Designing a minibinder for a helical face of DNA primase

A surface that mixes oil with charge makes conflicting demands on a binder. The site considered here, on DNA primase from Clostridiaceae (possibly a single domain of it), set leucine, valine, methionine and tyrosine among lysines and arginines. A partner had to cover the nonpolar side chains without burying polar groups unpaired. All structures and outcomes below were computed, and none was measured experimentally.

The target sequence was: MTKYDMTAIRYLEPGFLPLARNRKSYICPNCGSGSGKNGSGMTSRDGEYWKCWSCGLSANKVELFRIQNSLNYEEACAGILKFYGIVPTPIGETSKKSAVWLSQEEADALAVTNTGMQINTPDGEKIVSFCGLYEQDPQLYCSLIIARAEEMTRKYQKLYRACGNRLAPYAAMVYDYLGDRFDDSAYQKMRRRLESKIQICDKLRVVYLKKQEWLANQNAQAGTMRTGRSQTK

The starting binder, a helical protein of 72 residues, was: SIEKYIEEFKELVENLNDEELLEKFLDSGDNVIKKLIVVLSLMYLDAKETSGEKIEQFIPKFEKVINKAEAQ

Predicted structure:
Amino acid sequence: MTKYDMTAIRYLEPGFLPLARNRKSYICPNCGSGSGKNGSGMTSRDGEYWKCWSCGLSANKVELFRIQNSLNYEEACAGILKFYGIVPTPIGETSKKSAVWLSQEEADALAVTNTGMQINTPDGEKIVSFCGLYEQDPQLYCSLIIARAEEMTRKYQKLYRACGNRLAPYAAMVYDYLGDRFDDSAYQKMRRRLESKIQICDKLRVVYLKKQEWLANQNAQAGTMRTGRSQTK
Amino acid sequence: SIEKYIEEFKELVENLNDEELLEKFLDSGDNVIKKLIVVLSLMYLDAKETSGEKIEQFIPKFEKVINKAEAQ
């Protein structure tokens, strides 16, 4: 996990959150307090920790940024520094593998390895490195993961339907023929595994769509800050 | 022809992600045995993933079910 120096942002305003209606606090990213007539949103006594009295969330700005943008901790650290115009300088080992990291369950659900995937091209099968693709085109990397998650969702849903009601009578027959020592837990576990794979793929799709939005927003903000219209009016 | 059904079971287990092969077994008309083979294949794969069971260890259960189904 890459570590960043977060000292510079400790007391900055959480401008990545929308202002509440009272214009003195910020809308809570967990419950939405401060967006309407009631609720005071996020407030802070020390400028470092912010609290929502409606839902009880108490968090520093990194955690608020993480929740607002559906990021992991490392992504939130780098992203919030970029939001404030601070170059995210790693203080520990930086690994592009963490930006493309998949758990074993996620890799299994996508039918890929942790490091890459096979794709079919007109010229035959090719192996795409996740780290290599992310370095060249992070937006395309996210699109690849999203497309794969959608593909695997369709496959798992079709298998789940094929194995569902059409097989229930025959599962009952297997039980009967094996006697009372057999239970259908193996069959039902497989069906639940298909459901779990569908859920993992759907979560990955949502997470990676948000990563794409974050990357696009970060590029737009960097361009705005660097073009430097510093004068008001 | 239990030997034939064992070979079909082995083929299906190795190719359960093959939707066309799976549909051939599920769309086999009134062939109860082929549908039982699908159920047994799913159960074997669960045993393999849970405990590392080898297919040879599962064959006695497979034979018991198929022999009873043929006696019907």
């Amino acid at each position: 996990m890459t570590k960043y120096d977060m000292t510079a942002i400790r007391y900055l305003e959480p401008g990545f959150l929308p202002l509440a209606r009272n214009r003195k606090s910020y809308i809570c990213p967990n419950c939405g307090s401060g967006s309407g007539k009631n609720g005071s949103g996020m407030t802070s006594r020390d400028g470092e920790y912010w609290k929502c009295w409606s839902c009880g969330l108490s968090a520093n700005k990194v955690e608020l940024f993480r929740i607002q943008n559906s990021l992991n901790y490392e992504e939130a650290c780098a992203g919030i520094l970029k939001f404030y115009g601070i170059v995210p300088t790693p203080i520990g080992e930086t690994s592009k593998k963490s930006a493309v990291w998949l758990s074993q369950e996620e890799a299994d659900a996508l039918a890929v390895t942790n490091t890459g995937m096979q794709i079919n091209t007109p010229d035959g099968e090719k192996i795409v490195s996740f780290c290599g693709l992310y370095e060249q085109d992070p937006q395309l990397y996210c699109s690849l993961i999203i497309a794969r998650a959608e593909e695997m969702t369709r496959k798992y849903q079709k298998l789940y339907r094929a194995c569902g009601n059409r097989l229930a009578p025959y599962a009952a027959m297997v039980y009967d023929y094996l006697g009372d020592r057999f239970d259908d837990s193996a069959y039902q576990k497989m069906r639940r595994r298909l459901e779990s794979k569908i859920q993992i793929c759907d979560k990955l799709r949502v997470v990676y769509l948000k990563k794409q939005e974050w990357l696009a927003n970060q590029n737009a903000q960097a361009g705005t800050m660097r073009t430097g219209r510093s004068q008001t009016k | 022809s239990i030997e034939k059904y064992i070979e079909e079971f082995k083929e299906l287990v190795e190719n359960l992600n093959d939707e066309e092969l799976l549909e051939k077994f599920l769309d086999s008309g009134d062939n109860v045995i082929k549908k039982l083979i699908v159920v047994l294949s799913l159960m074997y794969l669960d045993a393999k993933e849970t405990s590392g069971e080898k297919i040879e260890q599962f064959i006695p259960k497979f034979e018991k079910v198929i022999n009873k189904a043929e006696a019907q």

Residues numbered up to 72 are the binder's, and all higher numbers are the target's. At the start, binder helix 2 lay near target K158 and R166, helix 3 ran across L167, Y170 and V174 toward R193, and helix 4 met Y177 and L178. Each candidate was compared with the parent sequence, meaning the best design up to that point.

The first candidate, L42->F with K64->L, gave no change in predicted binding. In helix 3, L42 had touched target C163, and the larger ring also reached L159, L167 and M190. In helix 4, L64 stayed against L178 but lost the lysine's hydrogen bond to its backbone. Gain and loss may have cancelled, and neither mutation was kept.

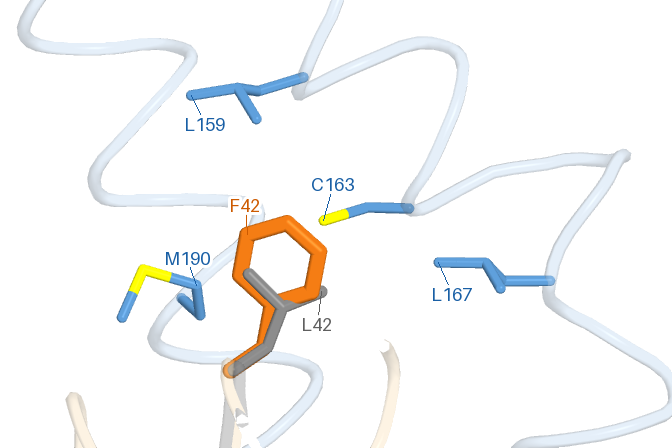
L42->F near target L159, C163, L167 and M190, with the old side chain gray, the new one orange and target residues blue. Only one of the repeated predictions is pictured each time, with dashes for its possible hydrogen bonds; the text follows the consensus of the predictions, so the two can differ.

The E19->F, L40->V variant brought no predicted gain or loss and was set aside. Position 19, in helix 2, exchanged a salt bridge with target K158 for packing against M152, K155 and Y156, while the smaller V40 in helix 3 still reached V174. The new ring contacts perhaps only offset the lost ion pair and the loss of K68's hydrogen bond to Y177.

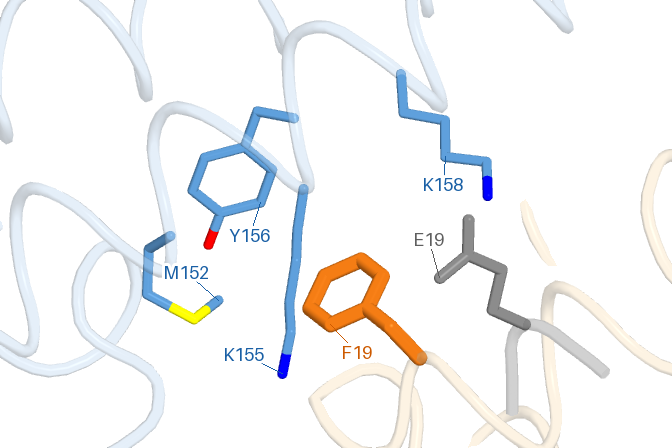
E19->F with target M152, K155, Y156 and K158.

K24->E with M43->E left an equally good binder in the model, so the parent sequence stood. Position 24, in helix 2, made no steady target contact with either charge. In helix 3, M43 had rested on V174, whereas the glutamate lay against F182 with no hydrogen bond to the target.

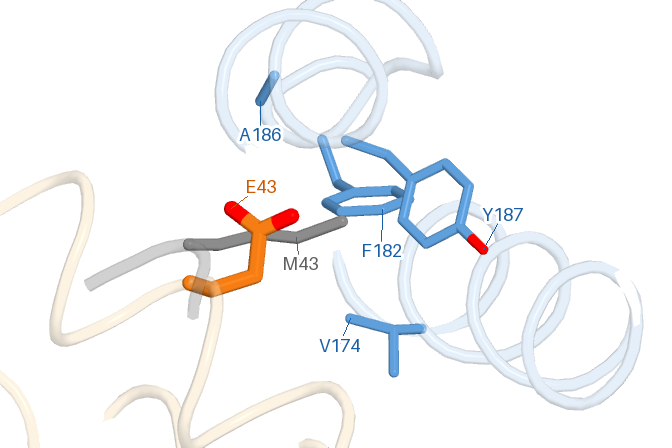
M43->E with target V174, F182, A186 and Y187.

E19->W, D46->H and Q72->V tightened the predicted hold, and this candidate became the parent sequence. The tryptophan gave up the K158 salt bridge to lie on K155 and L159. In helix 3, H46 traded contacts with K189 and R193 for packing on M190, while terminal residue 72 only grazed Y177 before and after. Covering more nonpolar surface plausibly helped, although no single mutation could be credited.

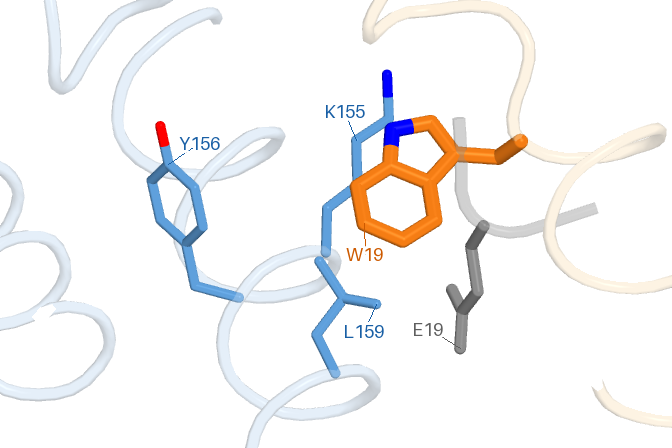
E19->W with target K155, Y156 and L159.

L22->Q with L40->E gave a far worse predicted binder, which could not be placed reliably on the target. L22 in helix 2 had covered L159, and L40 had covered V174. Polar side chains probably paid for shedding water there and found no partner in return.

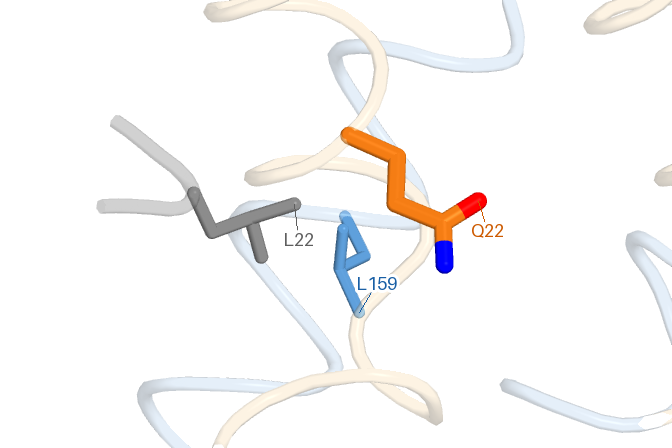
L22->Q with target L159, the variant overlaid on the parent's pose.

The H46->W, E49->N variant was predicted to bind far worse and was dropped. It had no dependable binding geometry. In the parent's helix 3, H46 sat on M190, and E49, though close to the like-charged D108, paired with R193 and K197. Asparagine could not replace those salt bridges, and tryptophan may have been too bulky.

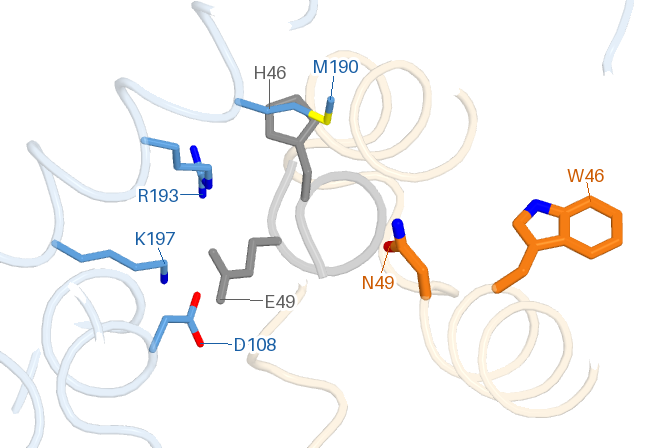
H46->W and E49->N with target D108, M190, R193 and K197, overlaid on the parent's pose.

K35->R, L36->R and M43->Q, all in helix 3, left a much weaker binder in the model, with its placement uncertain. K35 had lain along L167 and Y170, L36 on Y170, and M43 on V174 and M190. Since K35 was already close to target R166, adding positive charge over this nonpolar patch was a plausible cause.

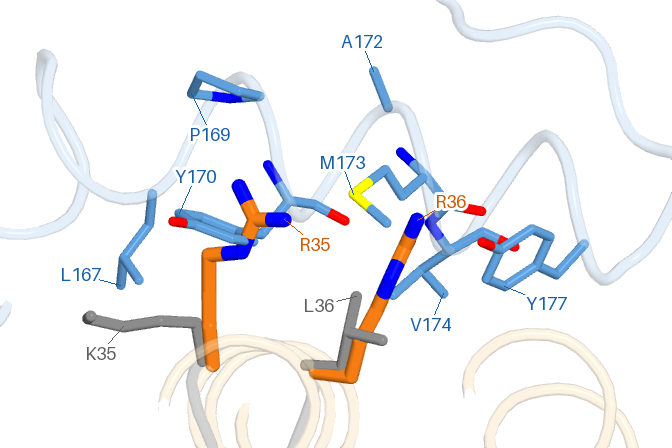
K35->R and L36->R with target L167, Y170, M173, V174 and their neighbours, overlaid on the parent's pose.

L42->I with A69->G greatly loosened the predicted hold, and no convincing complex emerged. L42 had only brushed L159, C163 and L167, and A69 in helix 4 had only brushed Y177, so the contacts did not explain the result. Glycine and a β-branched side chain may instead have unsettled the binder's helices.

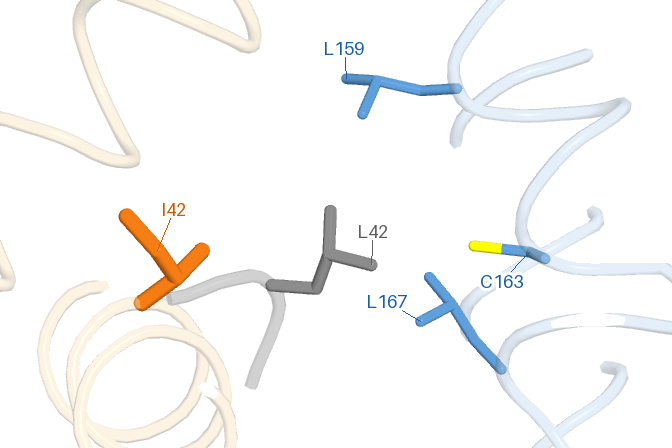
L42->I with target L159, C163 and L167, overlaid on the parent's pose.

V39->F with V65->G produced a far worse predicted binder. F39, in helix 3, kept the valine's contacts with L167, Y170, A171 and V174 and added Y187. In helix 4, however, V65 had covered V174, Y177 and L178, and glycine scarcely reached Y177. The E49 salt bridge to R193 and the K68 hydrogen bond also disappeared, suggesting that bulk in one place and a hollow in another had shifted the fit.

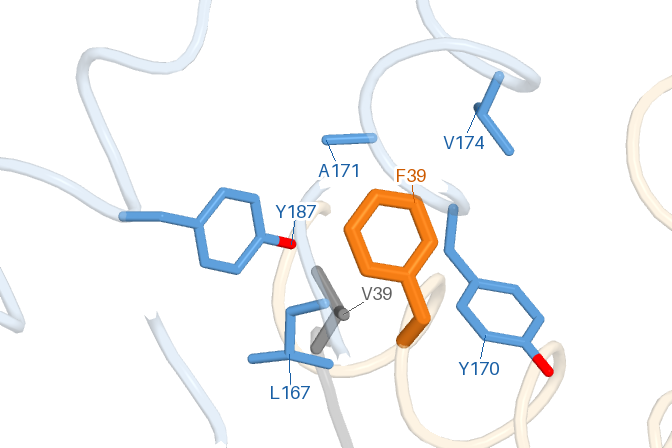
V39->F with target L167, Y170, A171, V174 and Y187.

The D18->E, N67->K variant was predicted to bind better and became the parent sequence. D18, in helix 2, had made no steady target contact, but glutamate, one methylene longer, packed on M190 and formed a salt bridge with R193. Neighbouring W19 gained contacts with M190, R193 and L194. Position 67 in helix 4 stayed clear of the target, making E18 the likelier contributor, though it was not tested alone.

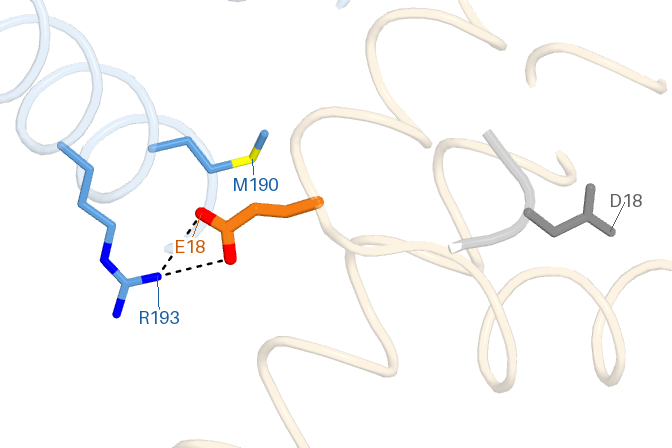
D18->E with target M190 and R193, the parent overlaid on the new pose.

E18->Q, L40->V and A69->Y left a much weaker predicted binder with no trustworthy placement. Glutamine removed the charge that paired with R193, valine shortened the side chain on V174, and tyrosine put a large ring where alanine had grazed Y177. Because V40 had been tolerated earlier, the other mutations were the stronger suspects.

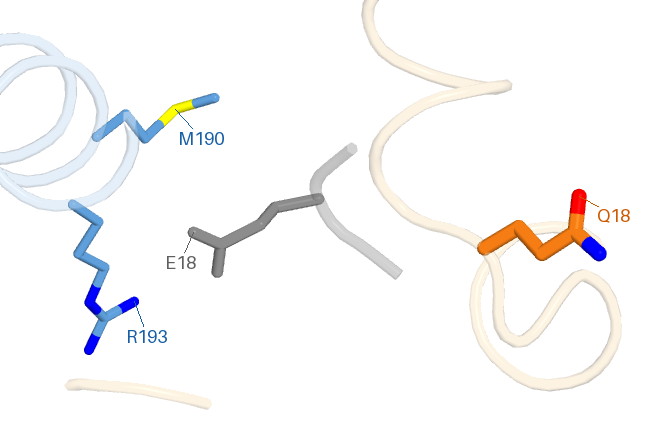
E18->Q with target M190 and R193, overlaid on the parent's pose.

F25->D with L36->N made the predicted hold far looser, leaving the binder's position unresolved. F25, in helix 2, had spread over R166, L167 and Y170, and L36 had covered Y170 and M173. Short polar side chains presumably could not replace that packing, even with an arginine nearby for the aspartate.

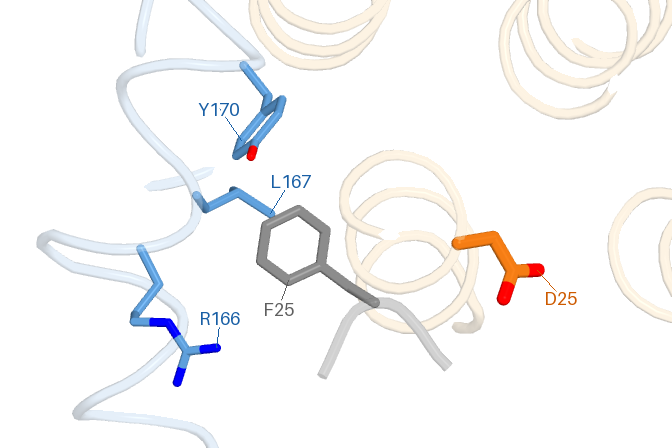
F25->D with target R166, L167 and Y170, overlaid on the parent's pose.

W19->E with M43->E gave a better predicted binder, and both mutations entered the parent sequence. W19 had touched L159, M190, R193, L194 and K197; the restored glutamate kept L159 and formed a salt bridge with K197. M43 had packed on V174, Y175 and L178, whereas E43 lay against Y175 and Y187 and hydrogen-bonded to both. These bonds were absent when M43->E first appeared without benefit, so the glutamate's value seemed to depend on its setting.

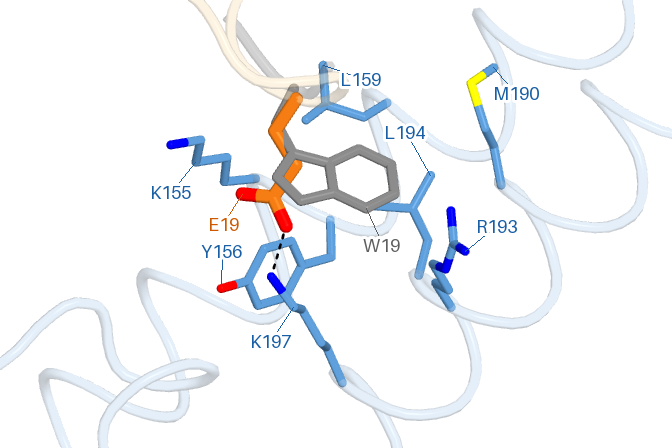
W19->E with target L159, M190, R193, L194, K197 and nearby residues.

The E18->K, F25->I, L26->F variant, altered only in helix 2, was predicted to bind worse and was discarded. K18 still touched M190 but faced R193 with a like charge, and E49 also lost its bridge to that arginine. I25 retained only L167 from the ring's contacts. F26 added R166 to the leucine's contacts with K158 and A162, apparently too little to compensate.

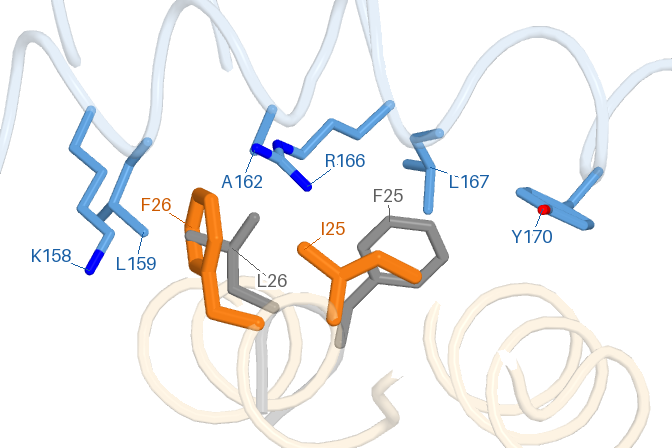
L26->F and F25->I with target K158, L159, A162, R166, L167 and Y170.

E18->H, F25->L and K68->D left a weaker binder in the model. H18 kept M190 but lost the R193 salt bridge, and L25 kept R166 and L167 but missed Y170. In helix 4, D68 still touched Y177 but could not donate the lysine's hydrogen bond to its backbone. K64 took over that bond, yet the losses seemed to prevail.

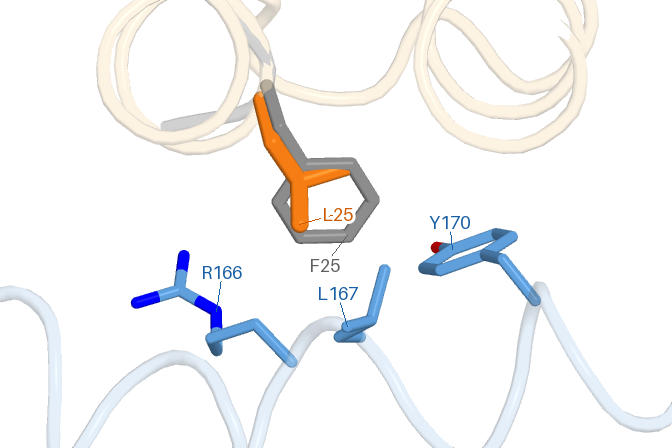
F25->L with target R166, L167 and Y170.

F25->V with K64->L loosened the predicted hold greatly. V25 touched R166 and L167 but not Y170, L64 only skimmed Y177 and L178 where the lysine had packed on L178, and E43 lost its bonds to both tyrosines. As K64->L had earlier appeared in a neutral candidate, the missing ring was the likelier cause.

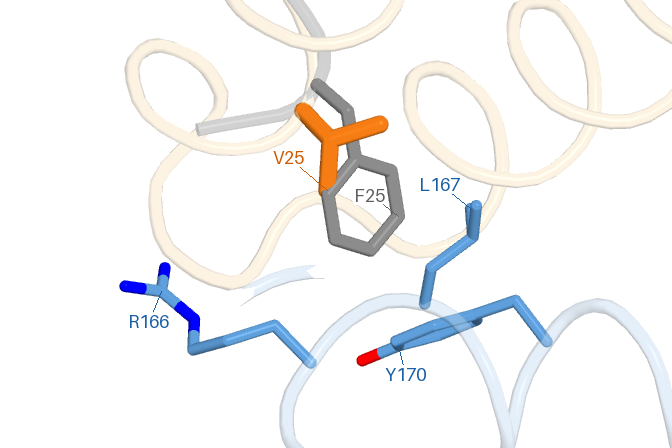
F25->V with target R166, L167 and Y170.

E23->R with K35->F gave a far worse predicted binder that found no reliable orientation. E23, in helix 2, had formed a salt bridge with K155, which arginine would be expected to repel. K35 had lain along Y170, where a rigid ring may have fitted less well than a flexible chain.

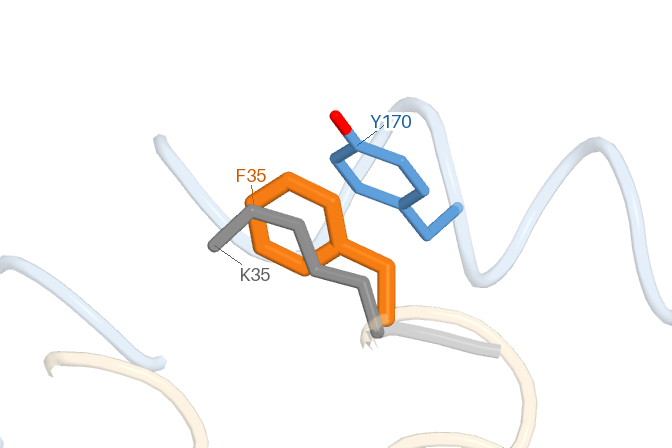
K35->F with target Y170, overlaid on the parent's pose.

The L22->H, K61->I variant was predicted to bind far worse and was dropped, its placement again in doubt. L22 had packed on L159 and C163, and K61 in helix 4 on L178. Histidine, like glutamine before it, probably suited this nonpolar spot poorly, although the isoleucine may have shared the blame.

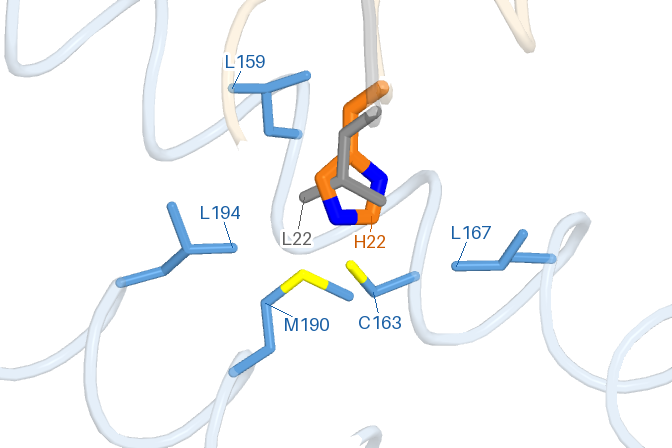
L22->H with target L159, C163, L167, M190 and L194.

The best design overall was therefore the candidate produced by W19->E and M43->E. It carried D18->E, M43->E, D46->H, N67->K and Q72->V, with position 19 back at glutamate. Its interface was modelled with confidence, and its predicted binding was far better than that of the start.

Its sequence was: SIEKYIEEFKELVENLNEEELLEKFLDSGDNVIKKLIVVLSLEYLHAKETSGEKIEQFIPKFEKVIKKAEAV

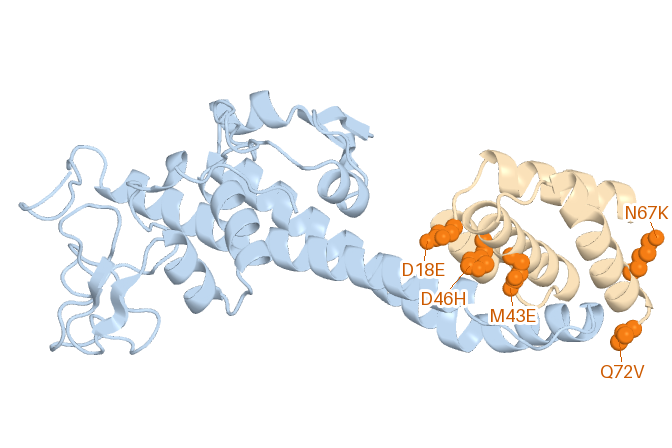
The final complex, with the target pale blue, the binder pale orange and side chains that differ from the start as orange spheres.

Although mutations were always tested in groups, the predictions favored a nonpolar centre with an acidic rim. The centre relied on binder L22 over target L159 and C163, on L36, V39 and L40 across L167 to V174, and on V65 against V174, Y177 and L178. Position 25 appeared to need a ring that reached Y170, since every smaller replacement belonged to a poorer candidate. At the rim, glutamates 18 and 49 paired with target R193, E19 with K197 and E23 with K155. E43 suited a setting in which Y175 and Y187 could satisfy it, H46 hydrogen-bonded to S185, and K68 bonded to the Y177 backbone. The predictions argued against unpartnered polar groups on the nonpolar patch, neutral or positive replacements for the acids facing R193, a positive charge opposite K155, and glycine in helix 4. Added bulk and extra contacts were not in themselves enough.